Mutating a nanobody against a DUF4116 domain-containing protein

The target was a bacterial DUF4116 domain-containing protein: MDWNSKEDVLKIVKNDGFALRFASERLKDDKEIVLEALKGNGYTLRFASERLKDDKEIVLEAVSKDGWGLKYVSDRLKDDKEVVLEAIKNNGLALAYASNRVQAEIIKKGKLTRKNKLKKARGAK

The starting nanobody, numbered sequentially along its chain, was: QVQLQESGGGLVQAGGSLRLSCAASGSDISNEFVGWYRQAPGKQREFVAISRKTYLKYAGSVKGRFTISRDNAKNTVYLQMNSLEPEDTAVYYCNVDTKSGDYWGQGTQVTVSA

Structure prediction before any mutation:
């Protein structure tokens, strides 16, 4: 087993995405390898390079599979409303990992939406 | 929640061997990352070995001398340490790293005398 061989690592990661942890740093920065690991579980984003944790396409793939992946994305993408909304779509508890700004914005929108529902439920005359 | 208890440390002469054990309780660790780390006085904790299922990786300084293994029926991880050198003197920590948390034992002292 050669953890610096793309062919070897790709084969193993297809069977067990968590094996990305054993890969060389070069292969943890390889988009094809990381995307393959993410097919098994979005949590495997944890083991990718910092560059790929800041790659919006990669990050959206990860959080769509597992909202907990938001914990491991870059700070920039924790402040990205599209990424955060995708993460909480399948796991609302993932909101805790978003930036404070995005958390506050989403919570405020939820309160406004609830207020608007109450107005509608009471009936417009 | 995983609780880890190391054992098997002690004082040994250079060239000798020790086998460390780490008994896990609270959860089955059969499919988790399990590993050994060590910390010498005045130094940072450093990686020694890690395993998941059949996959293994060792620090270069211990490769060929140390062997990580596990007994899943006993929920236990081992580190067989052969050809010990004074530079291997450290507190050795068992680690289990899961989706729900990163768990550490209290450590066991290994002292290798010249």

All structures and binding effects described here were computed, and none were measured.

The first trial paired K57F with T98V, and computed binding went down sharply. The nanobody's K57, in CDR2, had rested against the target's F22, while T98, in CDR3, only grazed the target's Y43 and R46. Both mutations removed polar groups, but the variant could not be placed reliably on the target, so its contacts were unknown. The starting design remained the parent sequence.

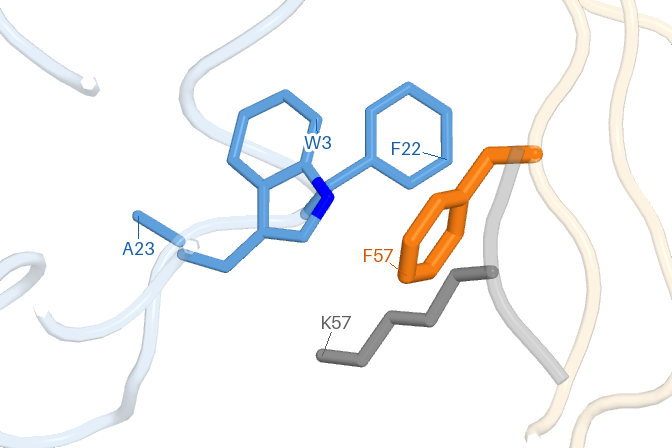
K57F near the target's W3, F22 and A23, with the old side chain in gray, the new one in orange and target residues in blue. Each close-up shows one of several predicted models, with close polar atoms joined by dashes; the text follows the consensus of the predictions, so the two can differ.

With R52Y and K99R, the modelled interface improved. In CDR2, R52 had formed a salt bridge with the target's D16 and touched its F18 and F22. Tyrosine kept those aromatic neighbors, lay against D16 and hydrogen-bonded to it, so a ring with a polar tip may suit this mixed surface. In CDR3, R99 preserved the lysine's contact with the target's Y43 and salt bridge with D66. Either mutation could have supplied the gain, and both entered the parent sequence.

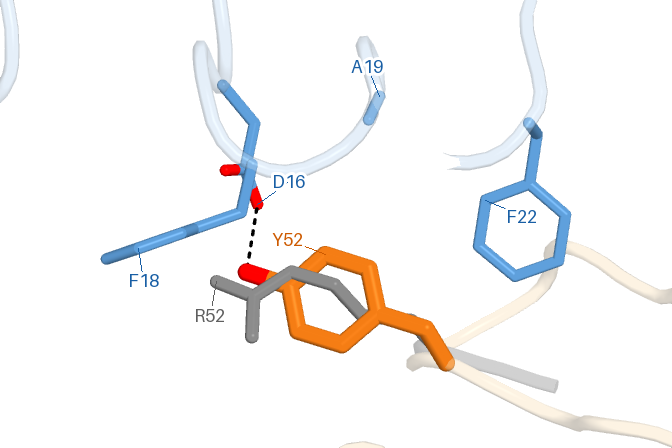
R52Y with the target's D16, F18, A19 and F22.

Y55R and K57M together made a much poorer predicted binder. The CDR2 residue Y55 had covered a hydrophobic patch formed by the target's W3, I12, A19 and F22, probably an awkward place for arginine's charge. Methionine at 57 removed a positive charge that had sat near the target's K28, but any relief was not enough. No dependable binding pose emerged.

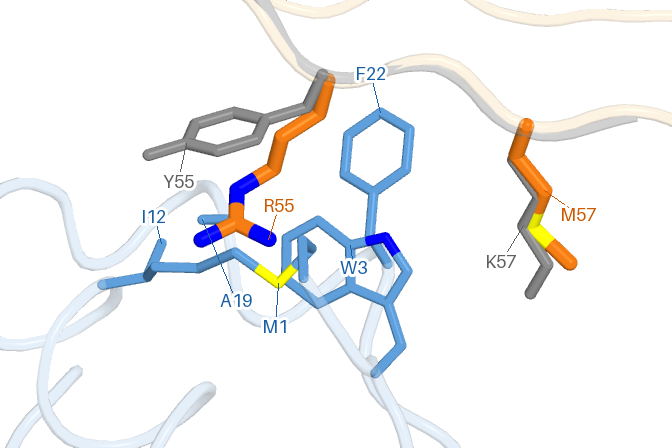
Y55R and K57M laid onto the earlier design's pose, with the target's M1, W3, I12, A19 and F22.

The next trial, F33W with Y55T, was predicted to diminish binding greatly. F33, in CDR1, had nestled among the target's F18, R21, F22 and F47. Tryptophan may have been too bulky there, and threonine too short to cover the patch beneath position 55. The variant's placement was too uncertain to check either idea.

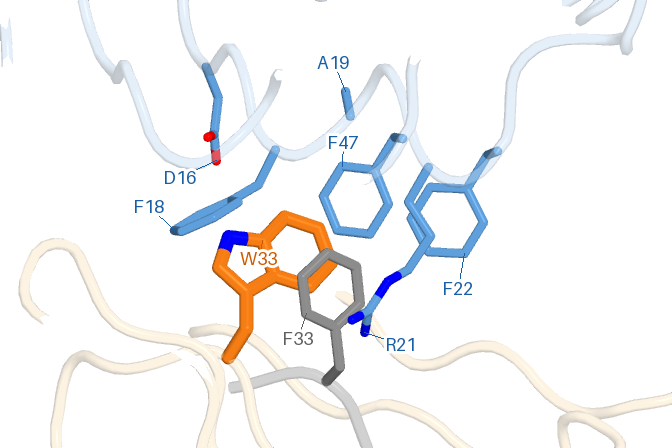
F33W with the target's D16, F18, A19, R21, F22 and F47.

After Y55F and T98F, the modelled interface deteriorated. Phenylalanine at 55 met the same target residues as tyrosine had (W3, I12, A19 and F22), and the new ring at 98 merely brushed the target's Y43, as threonine had. These contacts did not explain the decline, and the parent sequence was kept.

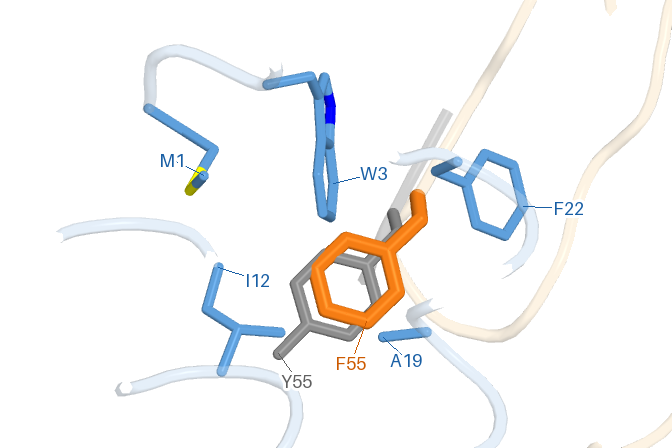
Y55F with the target's M1, W3, I12, A19 and F22.

A variant carrying L56V and K57Y was predicted to bind far worse. L56, in CDR2, had only skimmed the target's W3 and F22, whereas K57 lay firmly against F22. The prediction gave no trustworthy arrangement of the two chains. An aromatic ring at 57 had again accompanied a large loss, though again alongside another mutation.

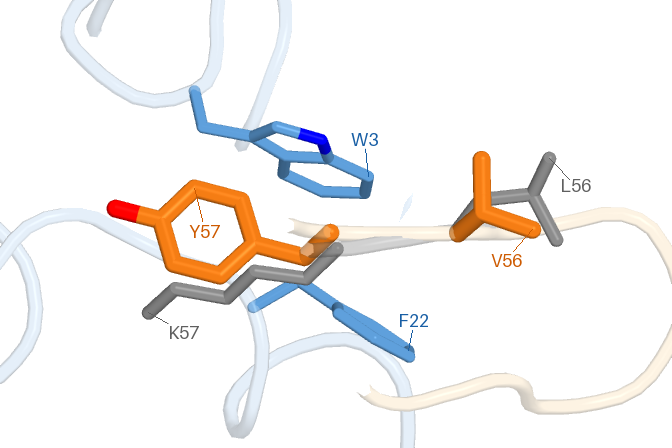
K57Y and L56V with the target's W3 and F22.

Computed binding went down steeply with F33L and Y55R. Leucine took away the ring that had sat among the target's F18, R21, F22 and F47, while arginine once more put a charge at the position facing the hydrophobic patch around the target's W3. Either could have been costly, and the model found no convincing way to dock the variant.

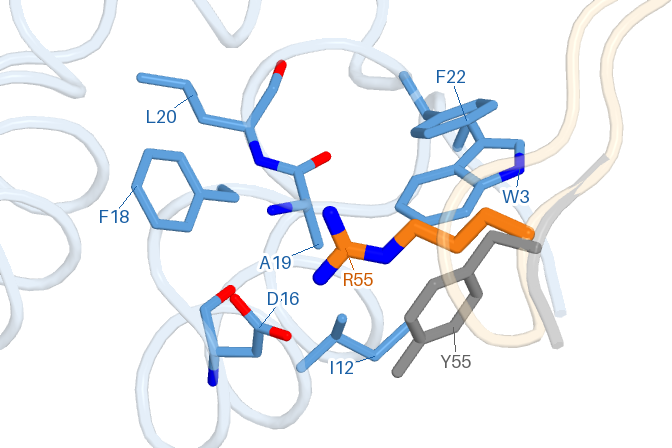
Y55R laid onto the earlier design's pose, with the target's W3, I12, D16, F18, A19, L20 and F22.

K53L, tried alone, gave a far poorer predicted binder. This CDR2 lysine had made a salt bridge with D16, in a loop of the target, and with leucine the complex was no longer reliably modelled. A hydrocarbon side chain cannot pair with a carboxylate, so the lost bridge was the likely cause. It may have mattered especially because position 52 no longer offered D16 a positive charge.

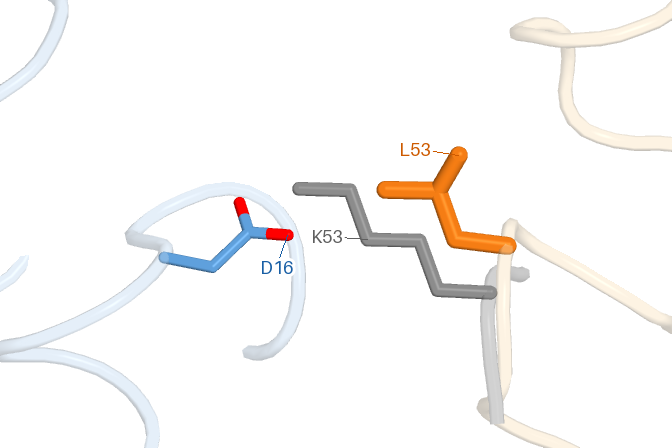
K53L with the target's D16.

Another single mutation, I50L, was predicted to boost binding. Both the old and new residues at this CDR2 position leaned on the target's R21 and F22. Leucine has the same size as isoleucine but branches farther from the backbone, which may have let it fit more comfortably against the arginine's aliphatic stem and the neighboring ring. L50 joined the parent sequence.

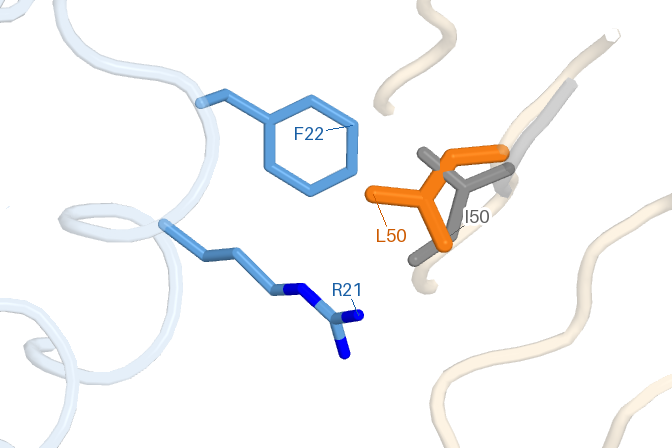
I50L with the target's R21 and F22.

Y55M combined with T98A produced a better predicted binder. Methionine retained the contacts with the target's W3, I12, A19 and F22, showing that the patch did not require an aromatic partner; its flexible chain may have molded well to the surface. Alanine at 98 stayed at the fringe of the target's Y43. The two effects could not be separated, and both mutations were carried forward.

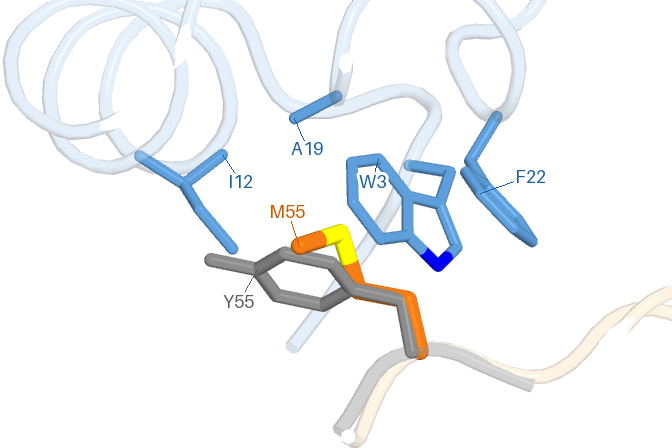
Y55M with the target's W3, I12, A19 and F22.

When F33I was paired with L50Y, the modelled interface deteriorated badly. The nanobody's F33 and L50 had both touched the target's R21 and F22, with F33 also reaching F18 and F47. Losing a ring at one position and adding one at the other may have spoiled their shared fit, although the variant's pose was too doubtful to show this.

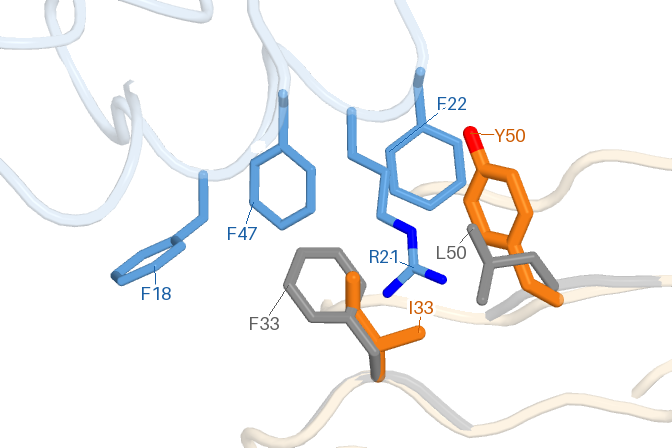
F33I and L50Y laid onto the earlier design's pose, with the target's F18, R21, F22 and F47.

F33L and L56V were predicted to diminish binding severely, and no credible complex was obtained. In the parent sequence, L56 made only glancing contact with the target's F22, while F33 was surrounded by F18, R21, F22 and F47. That made the missing ring the more obvious suspect, but each mutation had already appeared in another heavily weakened variant.

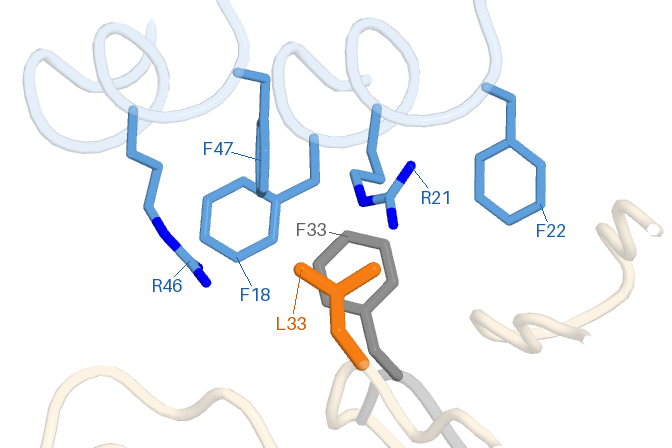
F33L with the target's F18, R21, F22, R46 and F47.

With M55L and R99M, computed binding went down. Leucine at 55 still touched the target's W3, A19 and F22 but no longer reached I12. Methionine at 99 stayed against the target's Y43 but, being uncharged, gave up the salt bridge with D66. Either loss could account for the result: one suggested that reach mattered at 55, the other that charge mattered at 99.

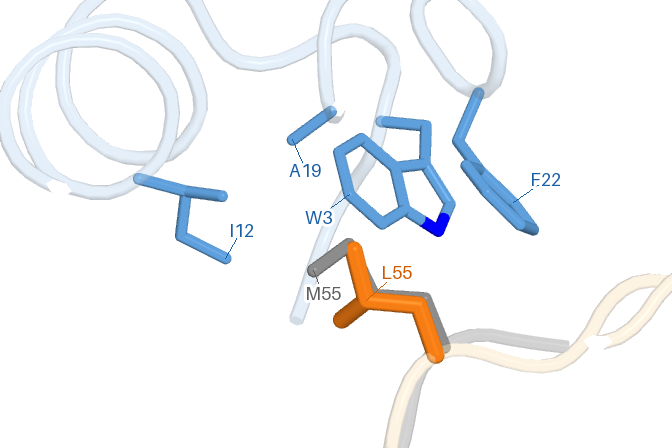
M55L with the target's W3, I12, A19 and F22.

The pair L50T and L56V was predicted to bind much worse. The smaller, more polar threonine kept its contact with the target's F22 but lost R21, while valine at 56 just brushed F22, as leucine had. The visible change was at 50, yet every variant containing L56V had suffered a large drop, so an effect of valine on the shape of CDR2 also remained possible.

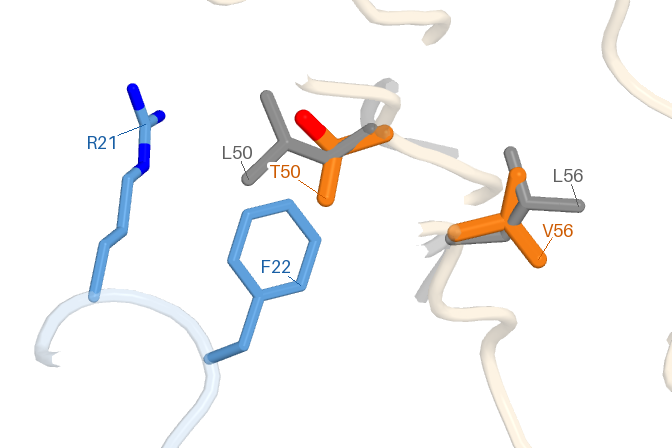
L50T and L56V with the target's R21 and F22.

Next came L50I with Y52K, and the modelled interface deteriorated drastically, leaving the nanobody's position unresolved. L50I restored the less favorable starting residue beside the target's R21 and F22. Y52K removed the tyrosine that had hydrogen-bonded to the target's D16 and rested on its F18 and F22.

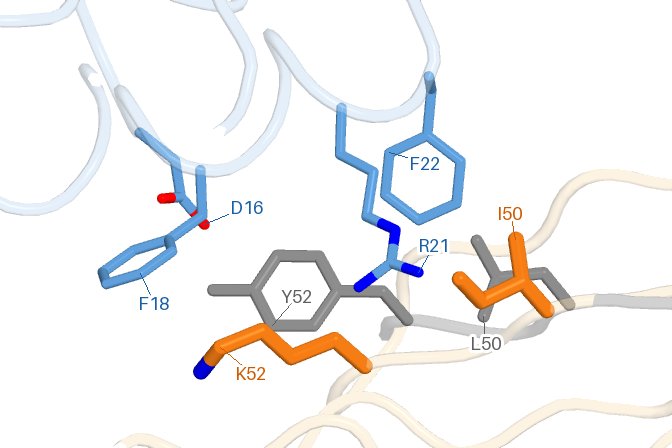
Y52K and L50I with the target's D16, F18, R21 and F22.

On its own, Y52K also yielded a much poorer predicted binder with no reliable pose, so it was sufficient for a large loss even with L50 in place. Lysine could in principle pair with the target's D16, but charge was evidently not enough. Tyrosine and the original arginine both have flat groups that can lie against rings such as the target's F18 and F22, and lysine's lack of one may have been the problem.

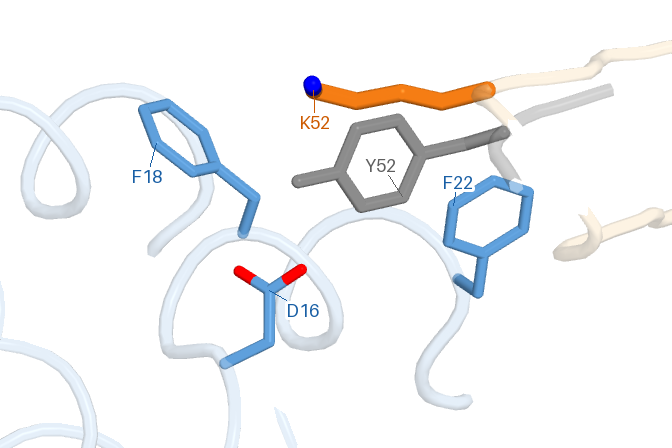
Y52K with the target's D16, F18 and F22.

Introducing F33W and K53R sent computed binding far down. Arginine preserved the positive charge that K53 had used to pair with the target's D16, though in a different shape, and tryptophan again enlarged the ring facing the target's F18, R21, F22 and F47. Crowding at 33 would fit both tryptophan variants, but the pose was uncertain and K53R could not be cleared.

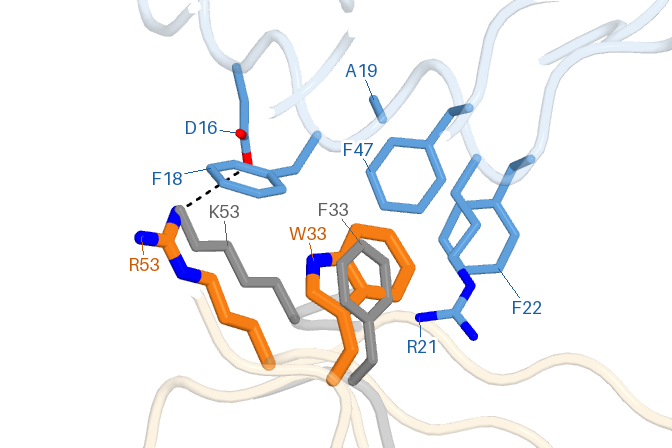
F33W and K53R with the target's D16, F18, A19, R21, F22 and F47.

Y52R and R99K, which restored two starting residues, were predicted to diminish binding. R52 regained its salt bridge with the target's D16 and still touched F18 and F22, but lacked the tyrosine's snug contact with D16. K99 met the target's Y43 and D66 just as arginine had. This confirmed the preference for Y52 and R99 as a pair without revealing which mattered more.

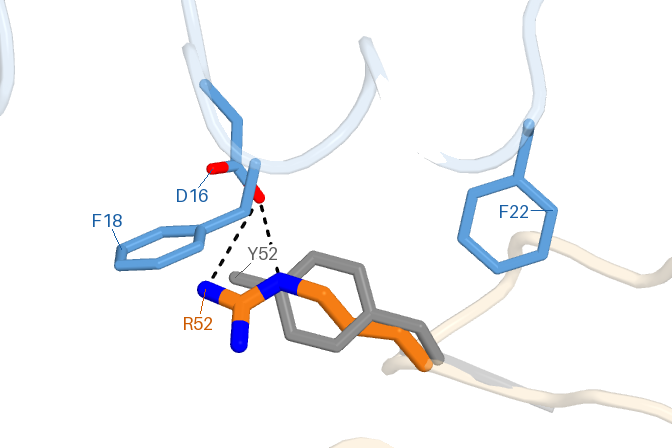
Y52R with the target's D16, F18 and F22.

The single mutation F33D was predicted to bind far worse, and the variant could not be docked with any certainty. Phenylalanine had contacted the target's F18, R21, F22 and F47. Although aspartate might have been attracted to R21, it most likely left the aromatic rings uncovered and put a charge in greasy surroundings.

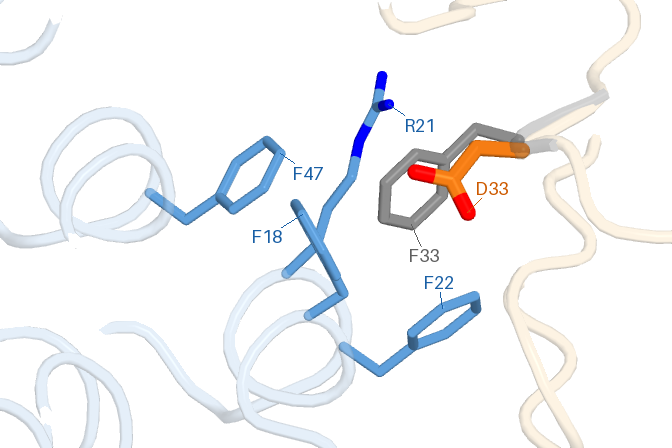
F33D laid onto the earlier design's pose, with the target's F18, R21, F22 and F47.

The best design overall carried I50L, R52Y, Y55M, T98A and K99R. It was a far better predicted binder than the starting nanobody, and its interface was modelled with confidence.

Its sequence was: QVQLQESGGGLVQAGGSLRLSCAASGSDISNEFVGWYRQAPGKQREFVALSYKTMLKYAGSVKGRFTISRDNAKNTVYLQMNSLEPEDTAVYYCNVDARSGDYWGQGTQVTVSA

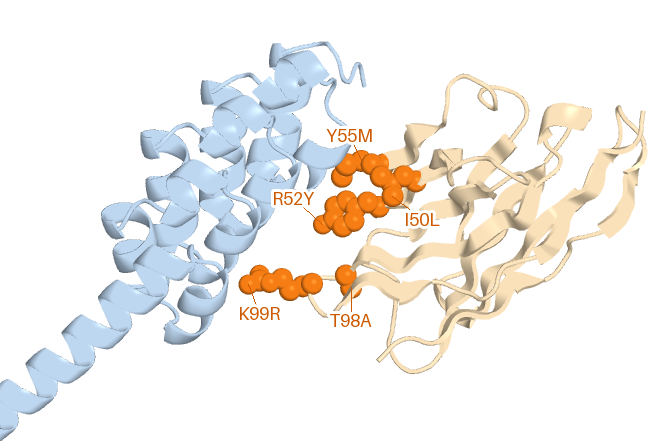
The final complex, with the target in pale blue, the nanobody in pale orange and side chains that differ from the start as orange spheres.

For this target, the predictions favored close hydrophobic coverage of the helical surface around its F18 and F22. On the nanobody, that meant phenylalanine at 33, leucine at 50 against the target's R21 and F22, and methionine at 55 reaching across its W3, I12, A19 and F22. Tyrosine suited position 52, where it combined aromatic contact with a hydrogen bond to the target's D16.

Charge pairs completed the modelled interface: the nanobody's K53 with the target's D16, R99 with D66 while resting on Y43, and D97, which was never mutated, with R21 and R46. The nanobody's K57 lay against the target's F22 and was retained despite the like charge of the target's K28 nearby. Position 98 barely took part, and the best design had alanine there.

The predictions argued most directly against aspartate at 33, lysine at 52 and leucine at 53, each of which caused a large loss alone. Other replacements of F33, arginine or threonine at 55, threonine or tyrosine at 50, valine at 56, arginine at 53, methionine at 99 and replacements of K57 were also disfavored, though only in pairs that left the individual blame uncertain.